# A Nanobody Against a Putative Gamma-Glutamylcyclotransferase: Sixteen Variants

The target is a putative gamma-glutamylcyclotransferase from Bacteria candidate phyla.

Target sequence: MRGPSGNSRPCSVAGDDLLFVYGTLMRGFRLHALLEGRATYLTEATTPGLLFDLGSYPAALKSATGKIRGEVYRLADPGLWRALDSAEGSQYHREQAGIEQASGGRVGAYVYWYVGPLDGAVPIPGGDYRAHAPVRSIHHR

Starting nanobody, the first baseline: QVQLVESGGALVQPGGSLRLSCAASGFTVNDYVMRWYRQAPGKEREWVAGMLAGSDSTSYEDSVKGRFTISRDDARNTVYLQMNSLKPEDTAVYYCNVVVDKEYWGQGTQVTVSS

The two are predicted to dock like this:
Amino acid sequence: MRGPSGNSRPCSVAGDDLLFVYGTLMRGFRLHALLEGRATYLTEATTPGLLFDLGSYPAALKSATGKIRGEVYRLADPGLWRALDSAEGSQYHREQAGIEQASGGRVGAYVYWYVGPLDGAVPIPGGDYRAHAPVRSIHHR
Amino acid sequence: QVQLVESGGALVQPGGSLRLSCAASGFTVNDYVMRWYRQAPGKEREWVAGMLAGSDSTSYEDSVKGRFTISRDDARNTVYLQMNSLKPEDTAVYYCNVVVDKEYWGQGTQVTVSS
């Protein structure tokens, strides 16, 4: 019988170079340098989920509830994915999610989702690491 | 409303296998990150495995990697932990865990690995 008509479905390709970041990769945070010269900031955005502070970095839990604030980047260098995967480690998985852009409209972008332990983790209200981190930066700097 | 009920714990010999079940109600397991934890007598509770919402992506504690497998049956709204090559060190109460509006735990199921 005739197979699926997936010939007209390259839409995942349109988002395959997009990354949503919600923590230390954002502008003004310590790991942002990994993106400089290799990715282009596009917009502020949100995605469904819950955000926790693990101490040194945040963890995003994929969830039907909650909302995470962050930034969308377009990666110009495909090799950056390997560097990012290595930096995040085995308790994070890179998968696409629906992203609601501040400019309006939805786009698919990769998110590093956490599936590891939450013992001792502190919930980040509103999924807003930028609002949370300035207080912690004062305490830990 | 949210409930997690673990089952399948038993006494097994070293090298044996066991499958734990976590029957969930009050939420759809596919929509949330599902986790297994365990707590041995006199020890702190430790994370064992996690499974990403809406995905087959999984992660494991180093000591169980290659021996334990977390999986999900969406039709039964149930999460499993397949445990192979069991060791005495795996003796613990095993708990299922989810974060919905807050963190929820099951009552646990006892696994005992003894010669």

Every verdict on binding below comes from a computed estimate of the interface, and the structures are modelled too; nothing here is measured. Numbering is sequential along each chain.

1. Y to K at position 32 with L to R at position 52: keep or toss, binding-wise? Toss; binding is predicted to worsen by a large margin, and the baseline stands. In the baseline, CDR1's Y32 packs on target residues S63 and T65, while CDR2's L52 packs on the target's K62, E95, W113 and V115. With both substitutions the model settles on no reliable placement, so there are no new contacts to read. A plausible reason is that both new side chains bring positive charge close to the target's K62. The pair is tested together, so neither can be blamed alone.

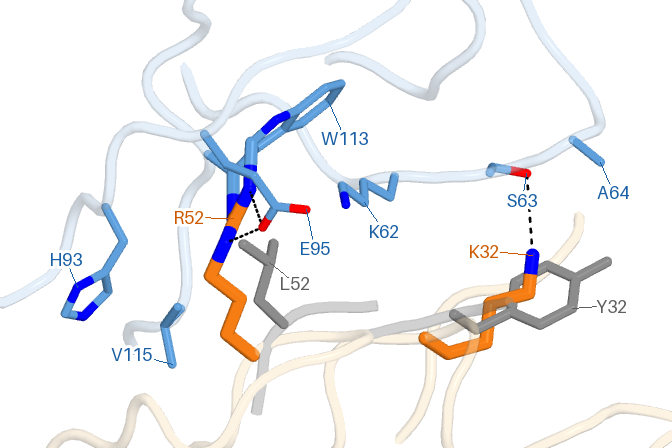
Y32K and L52R, with the old side chains in gray, the new ones in orange and target residues including K62, E95 and W113 in blue. Only one of the repeated predictions is pictured each time, with dashes for its possible hydrogen bonds; the description keeps to bonds found in a majority of the models.

2. I would be grateful to learn whether the variant with R to Y at position 35 and L to N at position 52 is expected to keep, gain or lose binding to the target. It is likely to gain binding, and it becomes the baseline. In CDR1, Y35 keeps R35's hydrogen bond to the backbone of the target's G116 and its packing on L118, and adds packing on G116. In CDR2, N52 gives up L52's contacts with K62 and W113 but hydrogen-bonds to E95 and still packs on V115. A polar side chain probably suits the charged E95 better than a greasy one. Some framework hydrogen bonds disappear, so the gain is not simply a matter of more contacts, and the two substitutions share the credit.

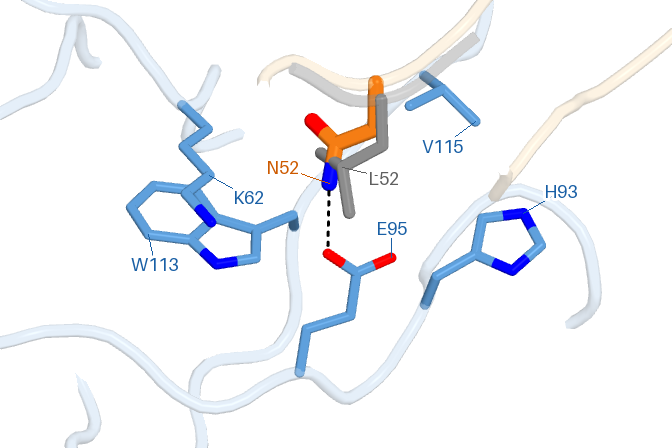
L52N beside target residues K62, H93, E95, W113 and V115.

3. What happens to binding if we go with Y to N at position 32 and A to Q at position 53? It is predicted to get much weaker, so the baseline is unchanged. Y32 sits lightly against the target's K62, S63, A64 and T65, and A53 in CDR2 packs on K62. The variant yields no dependable pose. N32 lacks the aromatic ring that Y32 lays against this loop, which may matter, but Q53 arrives at the same time and could equally be at fault.

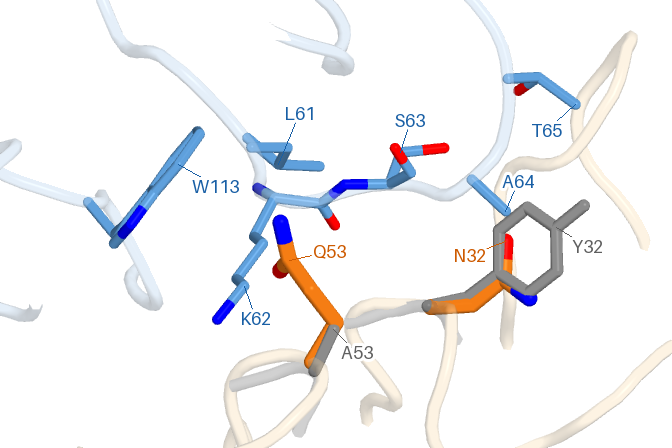
Y32N and A53Q, laid onto the earlier design's pose, near target residues K62, S63, A64 and T65.

4. G to T at position 50 with A to G at position 53: keep or toss, binding-wise? Toss; binding is predicted to worsen greatly, and the baseline stays. T50 actually gains contacts, packing on the target's V115 and hydrogen-bonding to its backbone, where G50 only grazes it. G53 swaps A53's packing on K62 for a hydrogen bond from its own backbone. Yet Y35 loses its contacts with G116, and N52 loses its hydrogen bond to E95. The added bulk at position 50 may disturb these neighbors, though the trial does not separate the two substitutions.

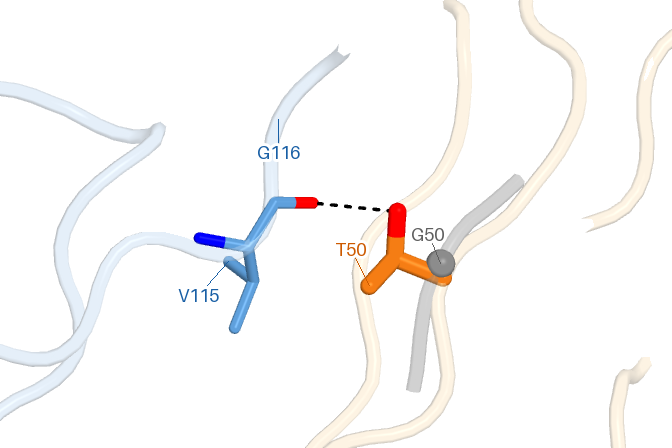
G50T beside target residues V115 and G116.

5. I would be grateful to learn whether the T to A variant at position 58 is expected to keep, gain or lose binding to the target. It is likely to gain binding, and A58 joins the baseline. This CDR2 residue holds the target's H93 through its own backbone, and that hydrogen bond survives the substitution. Around it, Y35 gains packing on V115, N52 gains packing on W113, and S59 regains a hydrogen bond to the backbone of S90 while losing its packing on V115. The threonine side chain makes no listed contact of its own, so a smaller one probably costs little here.

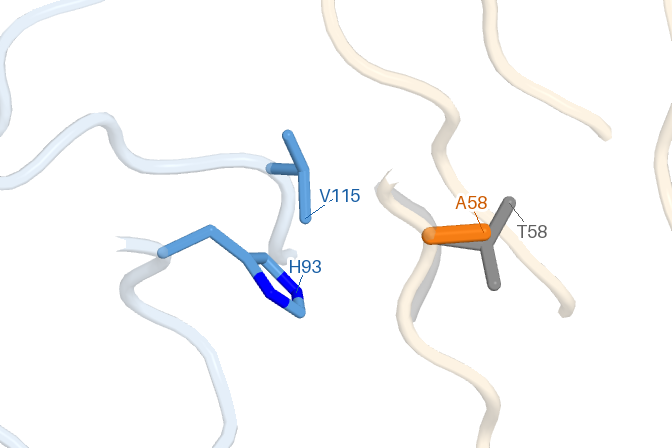
T58A beside target residues H93 and V115.

6. What happens to binding if we go with E to S at position 103? It is predicted to improve, and S103 is carried forward. Neither E103 nor S103, both in CDR3, makes a steady contact with the target, and no other contact changes. The substitution removes a negative charge, but the contacts do not explain the gain.

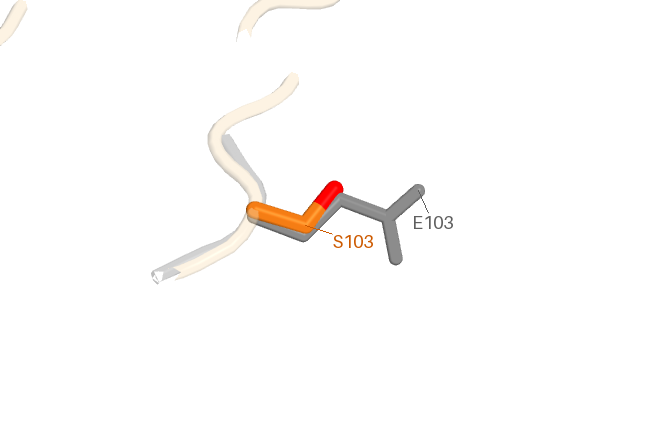
E103S, with no target residue close enough to be drawn.

7. M to Y at position 51: keep or toss, binding-wise? Toss; binding is predicted to worsen by a wide margin, and M51 stays in the baseline. M51, in CDR2, only brushes the target's V115, and Y51 has no steady contact at all. The changes lie around it: N30, Y35 and S55 pick up contacts with K62, L61 and E95, while Y32 loses T65, Y35 loses V115 and N52 loses W113. The bulkier aromatic side chain may be shifting its neighbors rather than meeting the target itself.

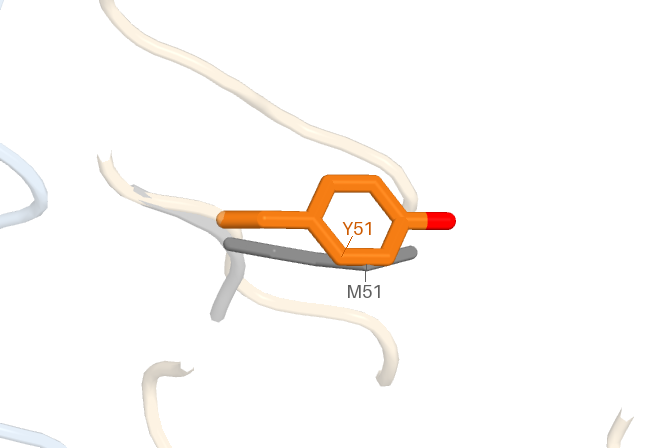
M51Y, with no target residue close enough to be drawn.

8. I would be grateful to learn whether the N to Q variant at position 52 is expected to keep, gain or lose binding to the target. It is likely to lose binding, and heavily; N52 remains. The baseline's N52 hydrogen-bonds to the target's E95 and packs on W113 and V115. Q52 keeps V115 and gains K62, but loses both E95 and W113. V33 and Y35 also lose their packing on V115, and S59 its hydrogen bond to S90. Q carries the same polar group as N on a longer side chain, so length probably matters here as well as polarity.

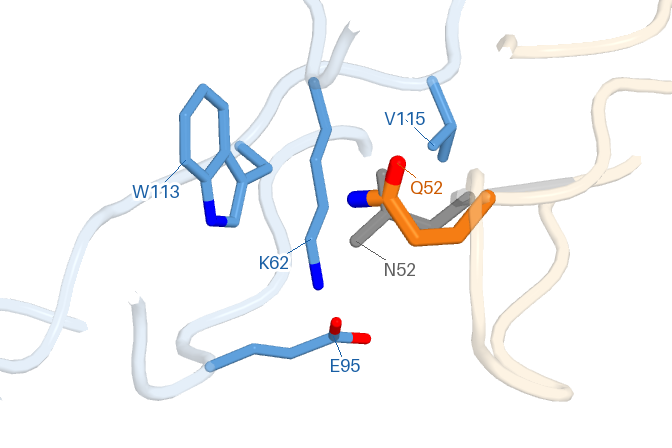
N52Q beside target residues K62, E95, W113 and V115.

9. What happens to binding if we go with D to E at position 31? Nothing much; it is predicted to stay roughly unchanged, and the baseline keeps D31. This CDR1 residue pairs backbone to backbone with the target's A64 and packs on it, and E31 does both as well. The charge is the same and the side chain only slightly longer, which fits the flat result.

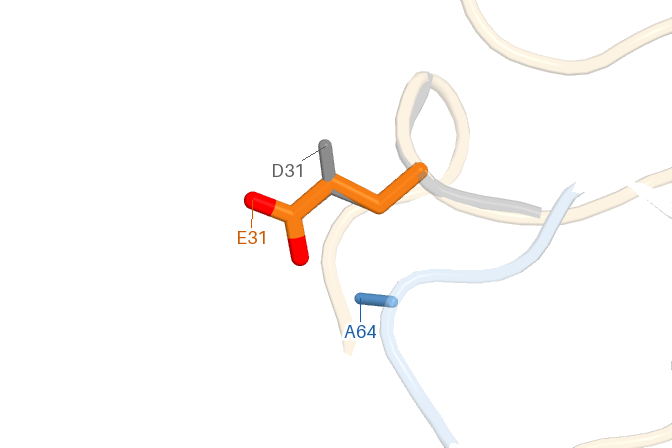
D31E beside target residue A64.

10. V to Q at position 33 with S to N at position 59: keep or toss, binding-wise? Toss; binding is predicted to worsen greatly, and the baseline holds. Q33 keeps V33's packing on the target's L61 and gains a hydrogen bond to the backbone of Y114, but loses V115. N59 keeps S59's hydrogen bonds to S90 and H93 and adds more, to the backbones of Q91 and V115. Meanwhile Y35 loses V115 and G116 altogether. The new polar contacts apparently do not repay that loss, and the two substitutions are not separated.

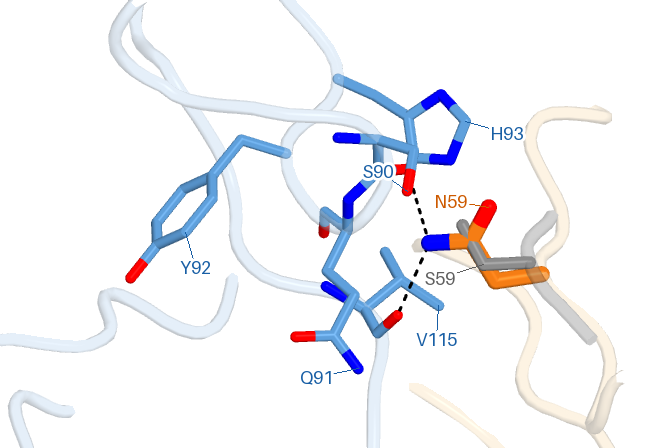
S59N beside target residues S90, Q91, Y92, H93 and V115.

11. I would be grateful to learn whether the variant with G to T at position 50 and S to D at position 55 is expected to keep, gain or lose binding to the target. It is likely to lose a great deal of binding, so the baseline is untouched. S55 hydrogen-bonds to the target's E95, while G50 merely skims V115. The variant has no trustworthy pose. D55 would set a negative charge near the negative E95, a likely source of repulsion, but T50 may contribute too.

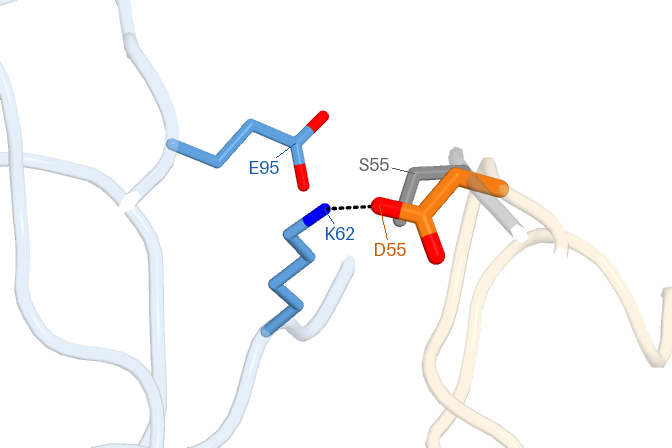
S55D beside target residues K62 and E95.

12. What happens to binding if we go with Y to L at position 35 and N to R at position 52? It is predicted to get far weaker, and Y35 and N52 both stay. Y35 packs on the target's V115, G116 and L118 and hydrogen-bonds to G116's backbone; N52 holds E95, W113 and V115. No reliable pose emerges with the replacements. L35 cannot make a side-chain hydrogen bond, and R52 is larger and charged; either could do the harm.

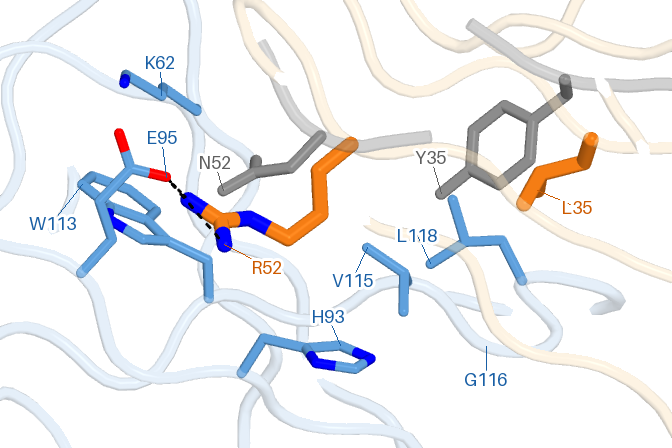
Y35L and N52R beside target residues including E95, W113, V115, G116 and L118.

13. A to Q at position 58: keep or toss, binding-wise? Toss; binding is predicted to worsen, and A58 stays. The backbone hydrogen bond to the target's H93 is intact, and S59 gains packing on V115, but N52 loses its packing on W113. A longer, polar side chain probably fits less comfortably here than a small one.

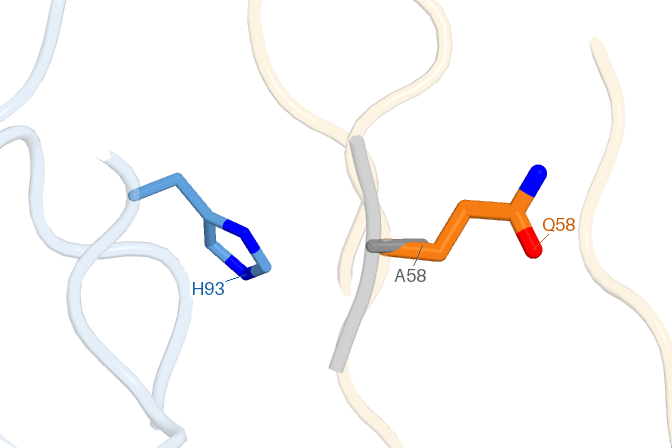
A58Q beside target residue H93.

14. I would be grateful to learn whether the Y to M variant at position 35 is expected to keep, gain or lose binding to the target. It is likely to lose binding, by a large margin, and Y35 remains in the baseline. This time position 35 changes alone, and the model again finds no dependable pose. M is greasy and fairly long, but it has neither Y's aromatic ring nor its hydroxyl, so packing on V115, G116 and L118 may need more than greasy bulk.

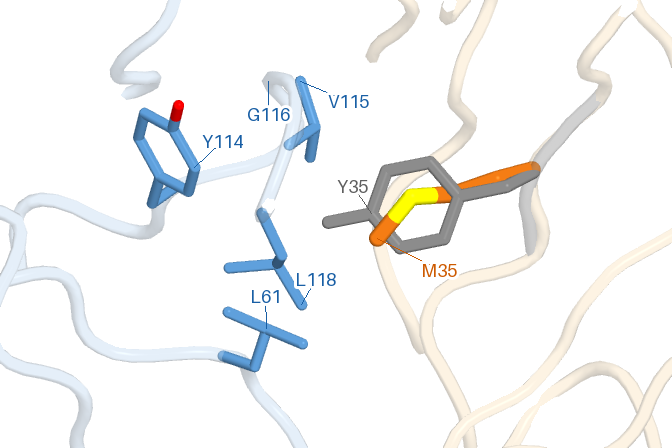
Y35M, laid onto the earlier design's pose, near target residues V115, G116 and L118.

15. What happens to binding if we go with G to Q at position 50? It is predicted to get much weaker, and G50 stays. G50 has no side chain and barely meets the target's V115. Q50, tested alone, leaves no reliable pose, probably because there is little room for a larger residue here.

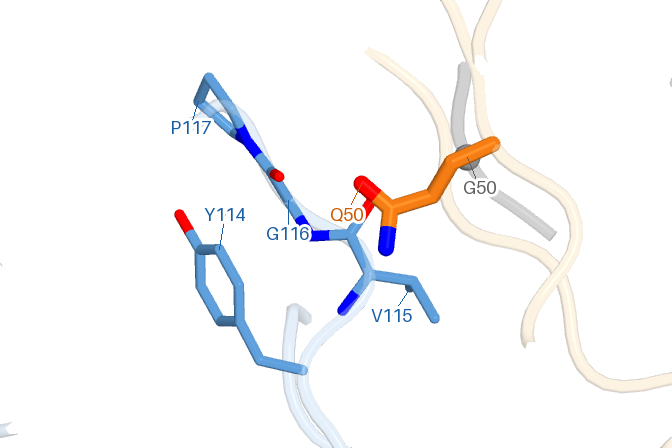
G50Q, laid onto the earlier design's pose, near target residues Y114, V115, G116 and P117.

16. Y to F at position 32: keep or toss, binding-wise? Either; binding is predicted to be about unaffected, and the baseline keeps Y32. F32 still packs on the target's S63 and T65, losing only A64. The two side chains differ by one hydroxyl, which seems to matter little, while the shared aromatic ring keeps most of the contact.

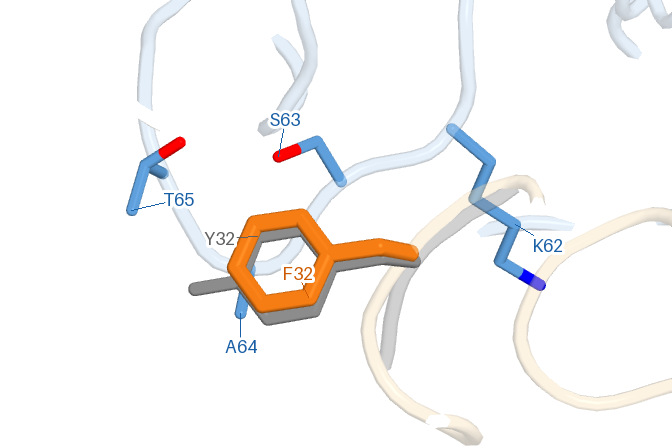
Y32F beside target residues K62, S63, A64 and T65.

The best design carries R35Y, L52N, T58A and E103S, and is predicted to bind far better than the starting nanobody.

Final sequence: QVQLVESGGALVQPGGSLRLSCAASGFTVNDYVMYWYRQAPGKEREWVAGMNAGSDSASYEDSVKGRFTISRDDARNTVYLQMNSLKPEDTAVYYCNVVVDKSYWGQGTQVTVSS

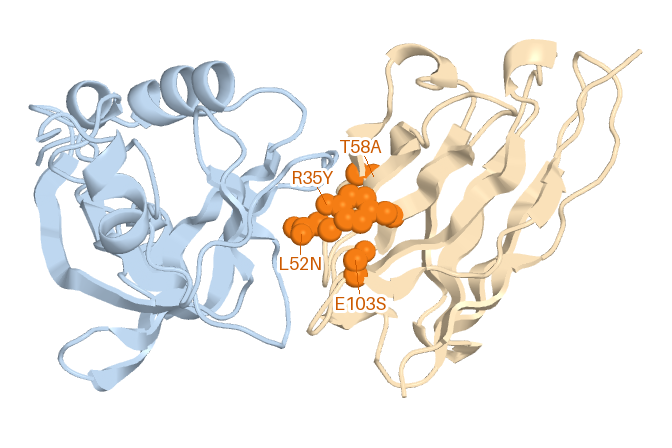
The whole final complex, with the target in pale blue, the binder in pale orange and the side chains that differ from the start as orange spheres.

What do the predictions favor against this target? At position 35, they favor an aromatic residue that can also hydrogen-bond, set against V115, G116 and L118; M alone fails there, and L fails in company. At position 52, they favor a short polar side chain that reaches E95: Q is too long, and R fails in both pairings. Position 32 appears to want an aromatic ring, Y or F, though K and N were tried only alongside other changes. Position 58 favors a small side chain, since its backbone makes the bond to H93. Position 50 is best left as G, and position 51 as M rather than Y. Position 31 tolerates D or E while its backbone holds A64. S55 is worth keeping beside E95, where added negative charge looks risky, though D was never tested alone. The benefit of S at position 103 remains unexplained. Above all, new contacts are a poor bargain when they cost those of Y35 or N52.